User: The target is a phage protein from bacteria.

Target sequence: MAKHITIKVPGKHPQTGELTTFELKGQRMDIDIGGQAVPFLIHGRGIGTSLTHIPSGYRIALLGGWLTARYAIPENKPSRATCAQMAIARLVAQYGSRHLLDRLNCKPVINEMADCAR

Starting nanobody, numbered sequentially along its chain: ELQLVESGGGLVQAGGSLTVSCAASGFTSGVTYMGWSRQAPGKERELVAMISSDGTTNYADTVEGRFTISRDNAKNTLYLQMNSLKPEDTAMYYCVAYANPDPGNPFIIRTYWGQGTQVTVSG

Co-folded model of the target and the binder:
């Protein structure tokens, strides 16, 4: 059962350029990295589907390429959750679990409500 | 800071064609994807086309076969060729870039938006 939540993400106001936060609604998915369950948000639609680290609000992957590709065998099309796992697995393969966790954990936390959802 | 400026919007009759452009300037290192999003009044923003740094393109179902995204890397300019335009394509069209601006933190993807260019399709 997917849990849908709203989080804050950092950004710049498109008219003024001021640093601010935006609301982003999506499906919460916790992904294990090195034995730690890390909360992520799957959000967006179609080619814009993305994966965002909830505590920091930083986007870490674009999932739309996998989700919108045409598959010769339709059963091979990955789900949104599978795409998120594949994206994290790619980052773990590239950087290692410890390094990835260290970089994610050193970011400022802006979504305390998401942290409370544990 | 990466800056994106759209141009080429205007009024066009249904069935017509139009090309919009996006000039990118400033810091362009680390751009992973560029694309076009649109928003009609009272509707949610829709990402309609995206092109990766290796030239791979993706389209929303609503525009596939009618719209073509391309990039001139020498000019840092992104194009959207829109054919067979329909009144429902009427929207503000925004250039978007997905970039990794921090070499010390290579898995962060930041989103940059332009100011938009209006496309109006009369029926």
């Amino acid at each position: 059962m997917a849990k849908h939540i709203t989080i804050k993400v950092p950004g710049k106001h498109p008219q003024t350029g001021e640093l601010t936060t935006f609301e982003l609604k999506g499906q919460r998915m916790d992904i294990d990295i090195g034995g730690q369950a890390v909360p992520f948000l799957i959000h967006g639609r179609g080619i814009g589907t993305s994966l965002t680290h909830i505590p920091s609000g930083y986007r870490i992957a674009l999932l739309g390429g996998w989700l919108t590709a045409r598959y010769a065998i339709p059963e091979n099309k990955p789900s949104r959750a599978t795409c998120a796992q594949m994206a994290i697995a790619r980052l773990v393969a590239q950087y290692g679990s410890r390094h990835l966790l260290d970089r994610l954990n050193c970011k400022p936390v802006i979504n305390e409500m998401a942290d409370c959802a544990r | 800071e990466l800056q994106l400026v759209e141009s080429g919007g205007g009024l066009v009759q249904a069935g017509g064609s139009l090309t919009v452009s996006c000039a990118a300037s400033g810091f362009t290192s680390g751009v992973t994807y560029m694309g076009w999003s649109r928003q009609a009044p009272g509707k949610e923003r829709e990402l309609v086309a995206m092109i990766s740094s290796d030239g791979t393109t993706n389209y929303a179902d609503t525009v596939e076969g009618r719209f073509t995204i391309s990039r001139d890397n020498a000019k840092n300019t992104l194009y959207l060729q829109m054919n067979s335009l329909k009144p429902e394509d009427t929207a503000m069209y925004y250039c978007v870039a997905y970039a990794n601006p921090d070499p010390g933190n290579p898995f962060i993807i930041r989103t940059y938006w332009g100011q938009g260019t209006q496309v109006t399709v009369s029926g």

Model: Every structure and effect described here comes from computational prediction of the interface, not from measurement.

User: What do the binder edits I108V and I109R, in the CDR3 loop, do to the predicted strength of the complex?

Model: The starting design has no reliable placement on the target, so neither isoleucine has assignable contacts. The edits are predicted to weaken the complex. The mutant's placement is also uncertain, so contacts cannot explain why. The starting design remains the baseline.

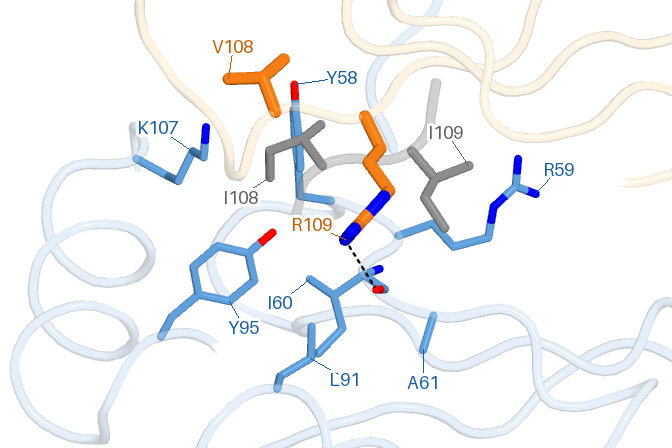
I108V and I109R, with old side chains gray, new ones orange, and target residues, including Tyr58, Arg59 and Ile60, blue. Dashes in these pictures mark polar contacts in a single prediction; only those that persist from model to model count as bonds in the text.

User: Do F107T and I109V, also in CDR3 and without known contacts, sacrifice predicted binding strength?

Model: Yes, predicted strength falls, and the baseline stays. The binder still has no dependable placement, leaving the cause open.

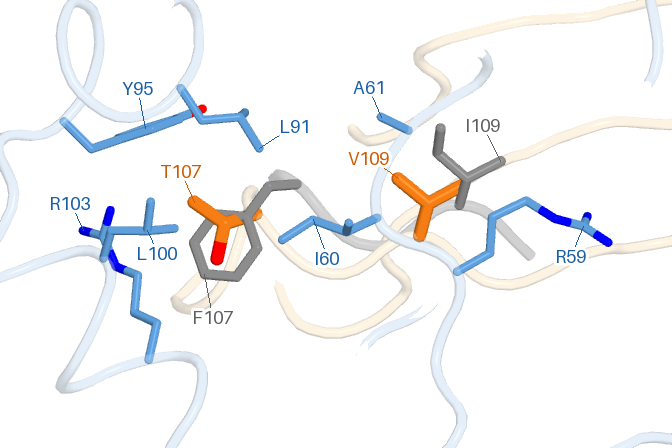
F107T and I109V with target Arg59, Ile60, Leu91, Tyr95 and Leu100.

User: Explain what N58R in CDR2 and N105D in CDR3 do to modelled binding.

Model: Neither asparagine has contacts that can be trusted. The edits greatly enhance modelled binding, and this mutant becomes the baseline. The binder now has a defined position: Asp105 forms salt bridges with target Arg103 and Lys107, while Arg58 grazes target Ile47, Gly65 and Thr68. An acid facing two positive side chains plausibly anchors the loop, though either edit could contribute.

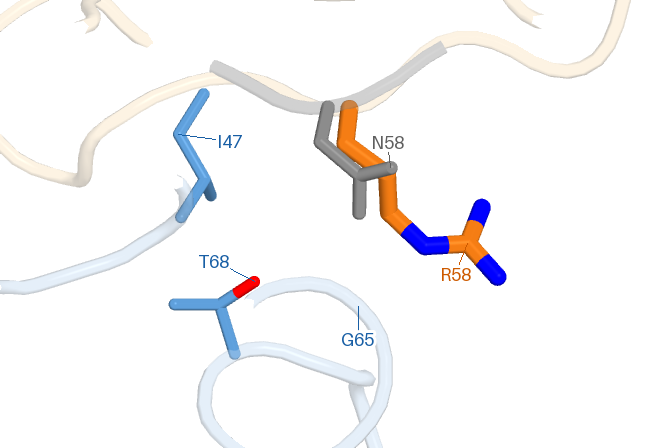
N58R with target Ile47, Gly65 and Thr68.

User: Y33M in CDR1 and Y98S in CDR3 replace two tyrosines resting on target Leu62. Label this mutant a predicted gain, loss or neutral for binding.

Model: A large predicted loss, so neither edit stays. Met33 still lies against target Leu62, but Ser98 scarcely reaches it. Small, polar serine probably covers that hydrophobic side chain poorly.

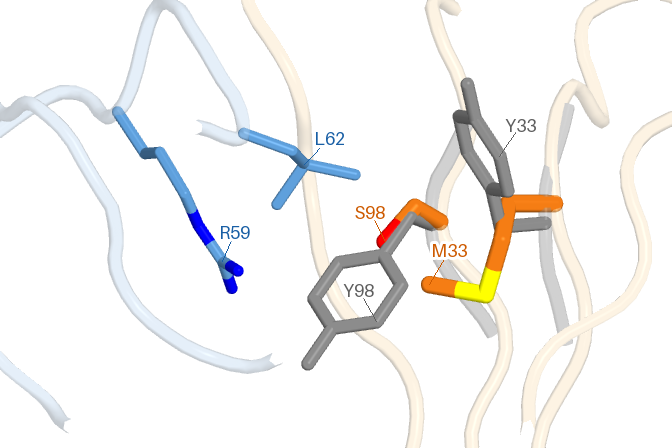
Y33M and Y98S with target Arg59 and Leu62.

User: S52N changes a CDR2 serine with no stable contact, and T111D a CDR3 threonine hydrogen-bonded to target Arg59. What do they do to the complex?

Model: They are predicted to strengthen it, and both join the baseline. Asn52 finds no lasting partner, while Asp111 forms a salt bridge with target Arg59. That charge pairing is the likelier cause, although it is not tested alone.

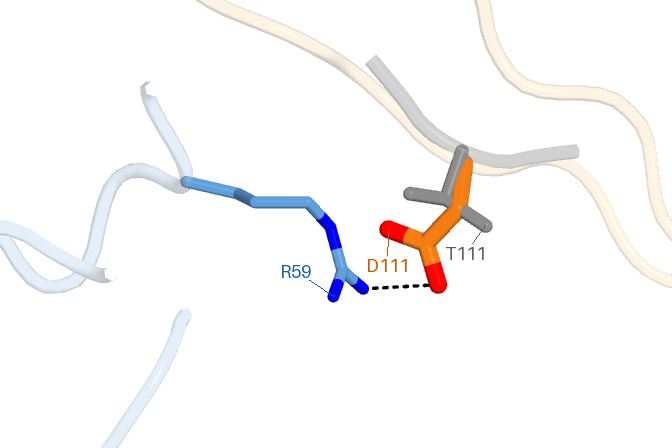
T111D with target Arg59.

User: Consider F107V and I109D. Binder Phe107 nestles among target Leu91, Tyr95, Leu100, Arg103 and Leu104. Binder Ile109 lies along target Arg59, Ile60 and Ala61, with a backbone-to-backbone hydrogen bond to Arg59. Is computed strength sacrificed?

Model: Yes, computed strength drops sharply, and the baseline stands. The binder can no longer be placed reliably. Shrinking the aromatic side chain and putting a charge against a largely nonpolar surface may both contribute.

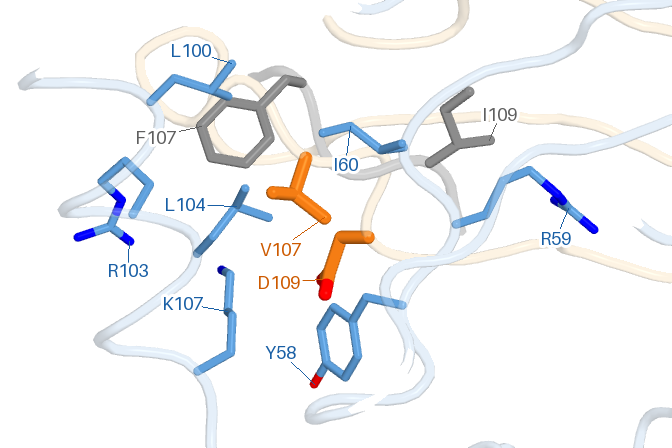
F107V and I109D with target Arg59, Ile60, Leu100 and Leu104.

User: T56I in CDR2 and R110Y in CDR3 replace residues with no consistent target contact. Explain their predicted effect.

Model: They enhance predicted binding, and both enter the baseline. Ile56 still has no regular partner, and Tyr110 only brushes target Tyr58. Elsewhere, binder Met50 settles on target Ile47, while binder Glu46 loses its salt bridge to target Arg45. Removing a positive charge near target Arg59 might help, but the contacts offer no clear explanation.

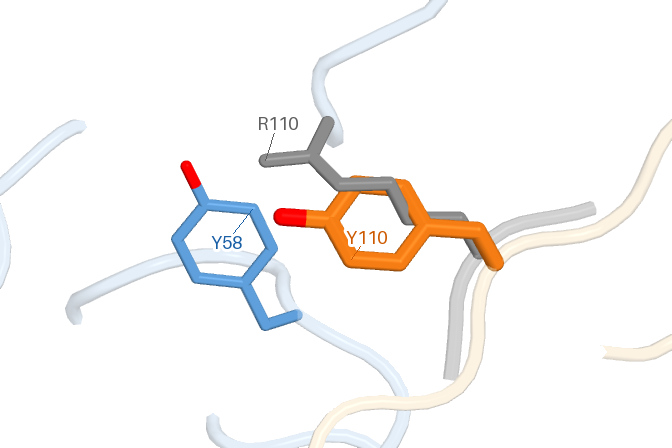
R110Y with target Tyr58.

User: R58I replaces the arginine skimming target Ile47 and Gly65, and Y98I the tyrosine on target Leu62. Is that a predicted gain, loss or neutral?

Model: A large predicted loss, so both are dropped. Ile58 sits against target Ile47, but binder Met50 loses its contact there, and Ile98 hardly meets target Leu62. Hydrophobic character alone may not replace tyrosine's reach.

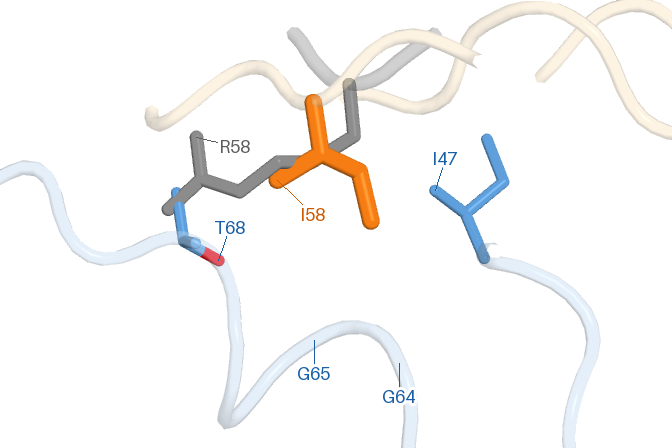
R58I with target Ile47, Gly64, Gly65 and Thr68.

User: I109F alters the residue lying along target Arg59 to Ala61, and Y110M the one brushing target Tyr58. What happens to the complex?

Model: It is predicted to weaken, leaving the baseline unchanged. Phe109 keeps the backbone bond and contacts with target Arg59 and Ile60, but loses Ala61. Met110 reaches target Pro10, Lys12 and Leu19. CDR2 gains contacts with target Trp66 and Ile47, while binder Leu47 leaves target Gly48. The bulkier ring may fit the target strand less well and shift the binder.

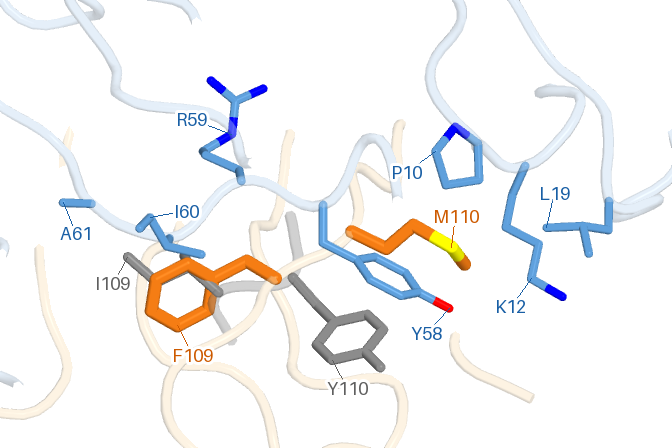
I109F and Y110M with target Pro10, Lys12, Leu19 and Tyr58 to Ala61.

User: Suppose the same I109F accompanies D105Q, replacing the aspartate paired with target Arg103 and Lys107. Does that sacrifice expected strength?

Model: Yes, expected strength falls steeply, and neither edit is kept. Gln105 trades both salt bridges for a hydrogen bond to the backbone of target Cys116, and Phe109 again misses target Ala61. The larger loss than in the previous mutant suggests that the negative charge matters.

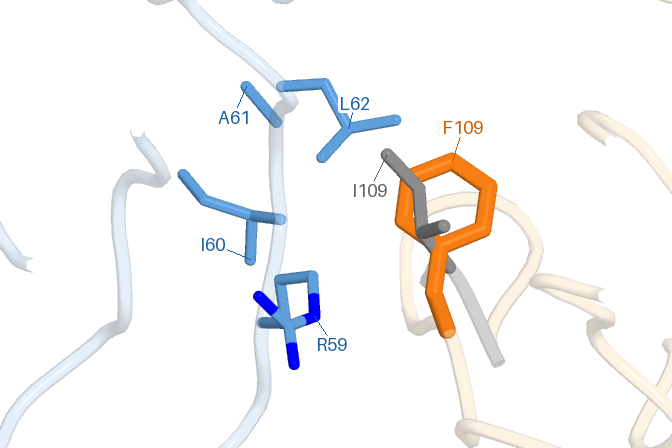
I109F with target Arg59, Ile60, Ala61 and Leu62.

User: Explain the modelled effect of R58Y and I108M, where the arginine grazes target Ile47 and Gly65 and the isoleucine leans on target Tyr58.

Model: They severely impair modelled binding, so the baseline holds. The binder's new Tyr58 presses on target Ile47 and Gly65. Met108 touches target Tyr58, Leu104 and Lys107, while binder Phe107 loses target Leu104. The longer methionine may crowd its neighbour, so extra contacts need not mean a better fit.

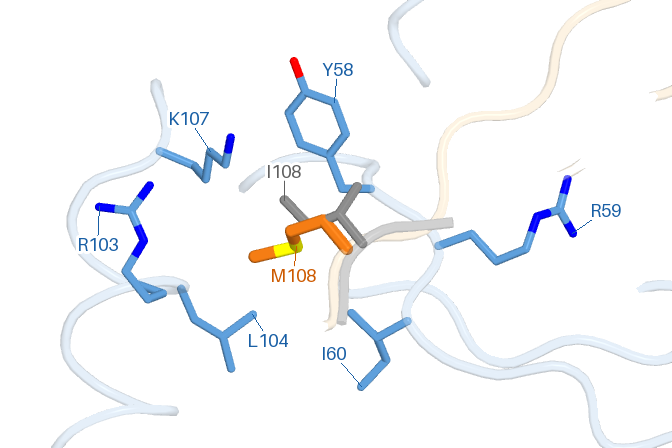
I108M with target Tyr58, Leu104 and Lys107.

User: I108A shortens that same isoleucine, and D111E lengthens the acid paired with target Arg59. Is the prediction gain, loss or neutral?

Model: A large loss in predicted binding, and both are discarded. Ala108 still meets target Tyr58, and Glu111 keeps the salt bridge. Binder Phe107 exchanges target Leu104 for His99, and binder Asp105 adds packing against target Arg103. The altered side-chain lengths perhaps reseat the loop less favorably.

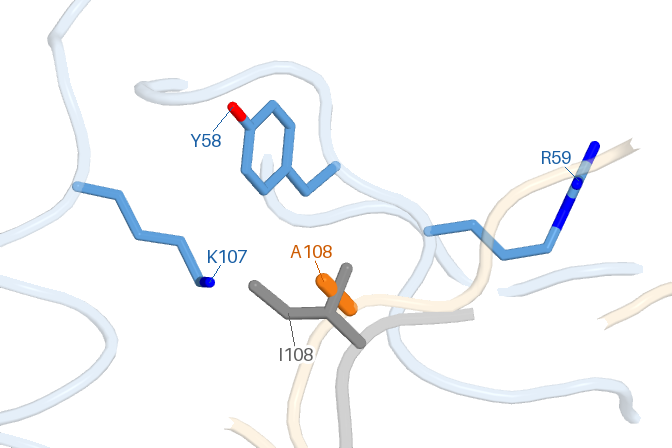
I108A with target Tyr58, Arg59 and Lys107.

User: Y59F changes a CDR2 tyrosine lightly touching target Ile47, and Y98G removes the ring on target Leu62. What do they do to the complex?

Model: They are predicted to weaken it greatly, so the baseline stays. Phe59 still grazes target Ile47, while Gly98 only skims target Arg59. Binder Met50 moves from target Ile47 to Leu62, binder Tyr33 hydrogen-bonds to target Arg59, and binder Glu46 meets target Arg45. These adjustments apparently cannot offset the missing ring, and glycine may also loosen the loop.

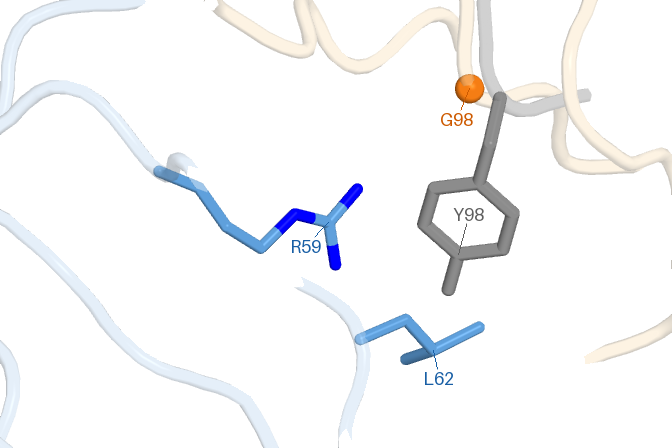
Y98G with target Arg59 and Leu62.

User: Y98L and I108V keep hydrophobic side chains at positions touching target Leu62 and Tyr58, respectively. Do they sacrifice computed strength?

Model: Yes, computed strength is much lower, and neither carries forward. Both contacts persist, and binder Met50, Asn52 and Arg58 gain contact with target Trp66. The contacts do not explain the loss, though smaller side chains may fill the space less snugly.

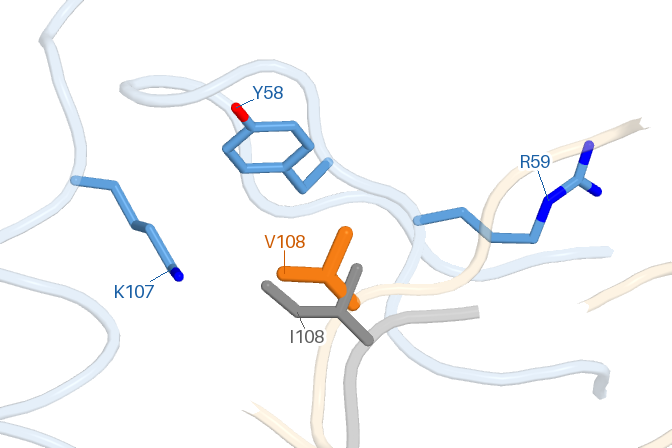
I108V with target Tyr58, Arg59 and Lys107.

User: F107P replaces the ring lodged against the target's helices, and Y110F the tyrosine brushing target Tyr58. Explain their predicted effect.

Model: They strongly impair predicted binding, and the baseline remains. Pro107 retains target Leu91, Leu100 and Leu104 but loses Tyr95 and Arg103, and Phe110 has no stable contact. Binder Met50 and Arg58 pick up target Trp66, and binder Ile108 reaches target Lys107. Proline probably underfills the hydrophobic patch and constrains the backbone.

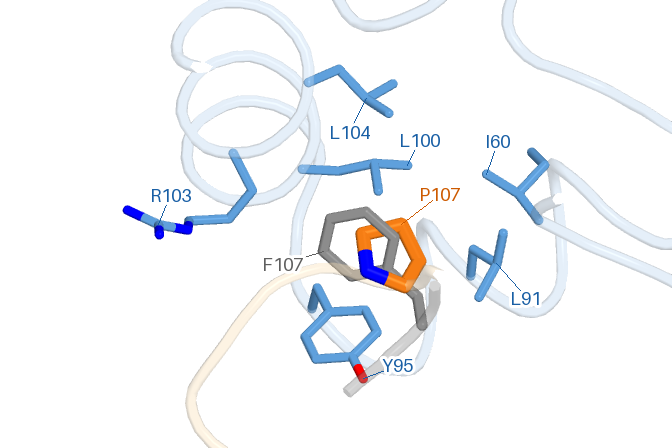
F107P with target Leu91, Tyr95, Leu100, Arg103 and Leu104.

User: R58N and D105N restore the original asparagines, replacing the arginine near target Ile47 and Gly65 and the aspartate bridging target Arg103 and Lys107. Predicted gain, loss or neutral?

Model: A predicted loss, so the reversal is not kept. Asn58 makes the same light contacts, while Asn105 has only a hydrogen bond to target Arg103. The backbone of binder Gly104 also bonds to that arginine, and binder Glu46 touches target Arg45. Neutral hydrogen bonds seem a poor substitute for the salt bridges.

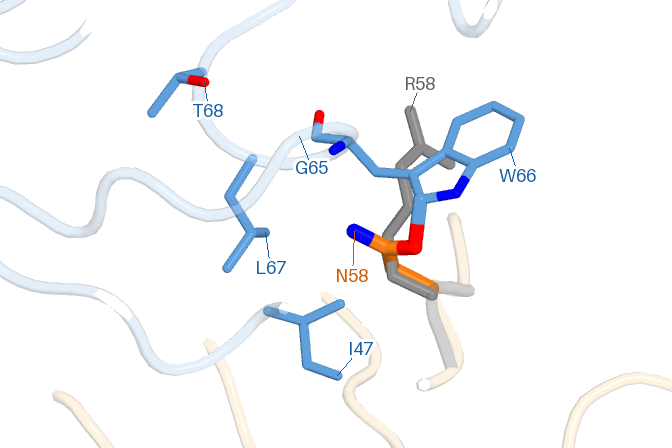
R58N with target Ile47, Gly65 and Trp66.

User: Which design is best overall?

Model: The baseline carrying S52N, T56I, N58R, N105D, R110Y and T111D is predicted to bind far better than the start, with a confidently modelled interface.

Final sequence: ELQLVESGGGLVQAGGSLTVSCAASGFTSGVTYMGWSRQAPGKERELVAMINSDGITRYADTVEGRFTISRDNAKNTLYLQMNSLKPEDTAMYYCVAYANPDPGDPFIIYDYWGQGTQVTVSG

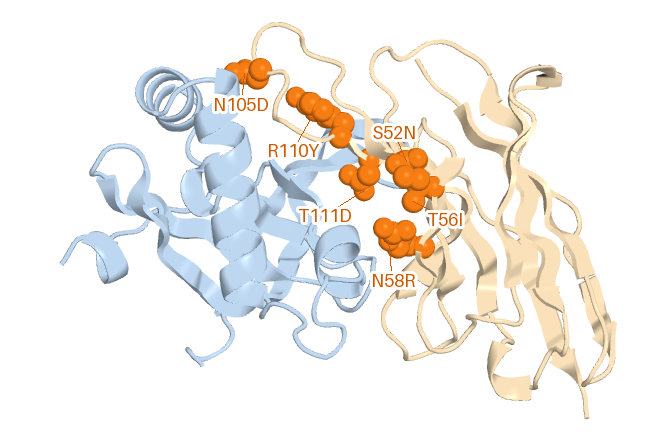
The whole final complex, with the target pale blue, the binder pale orange and side chains that differ from the start as orange spheres.

User: What does this target want from a binder?

Model: The predictions favor a CDR3 with a hydrophobic centre flanked by acids. Binder Asp105 pairs with target Arg103 and Lys107, and binder Asp111 with target Arg59. Between them, binder Pro106 meets target Tyr95, and the large ring of binder Phe107 covers the target's helical patch around Leu91, Leu100 and Leu104. Isoleucine is favored at binder position 108, against target Tyr58, and at 109, along target Arg59 to Ala61.

Around that core, binder Tyr33 and Tyr98 cover target Leu62, binder Leu47 and Met50 rest on target Ile47, and binder Glu1 pairs with target Lys12.

Because the edits come in pairs, individual preferences remain inferences. Still, the predictions argue against neutralizing binder Asp105, shrinking Phe107 or Tyr98, resizing Ile108 or Ile109, or putting a charge at position 109, even when new contacts appear elsewhere.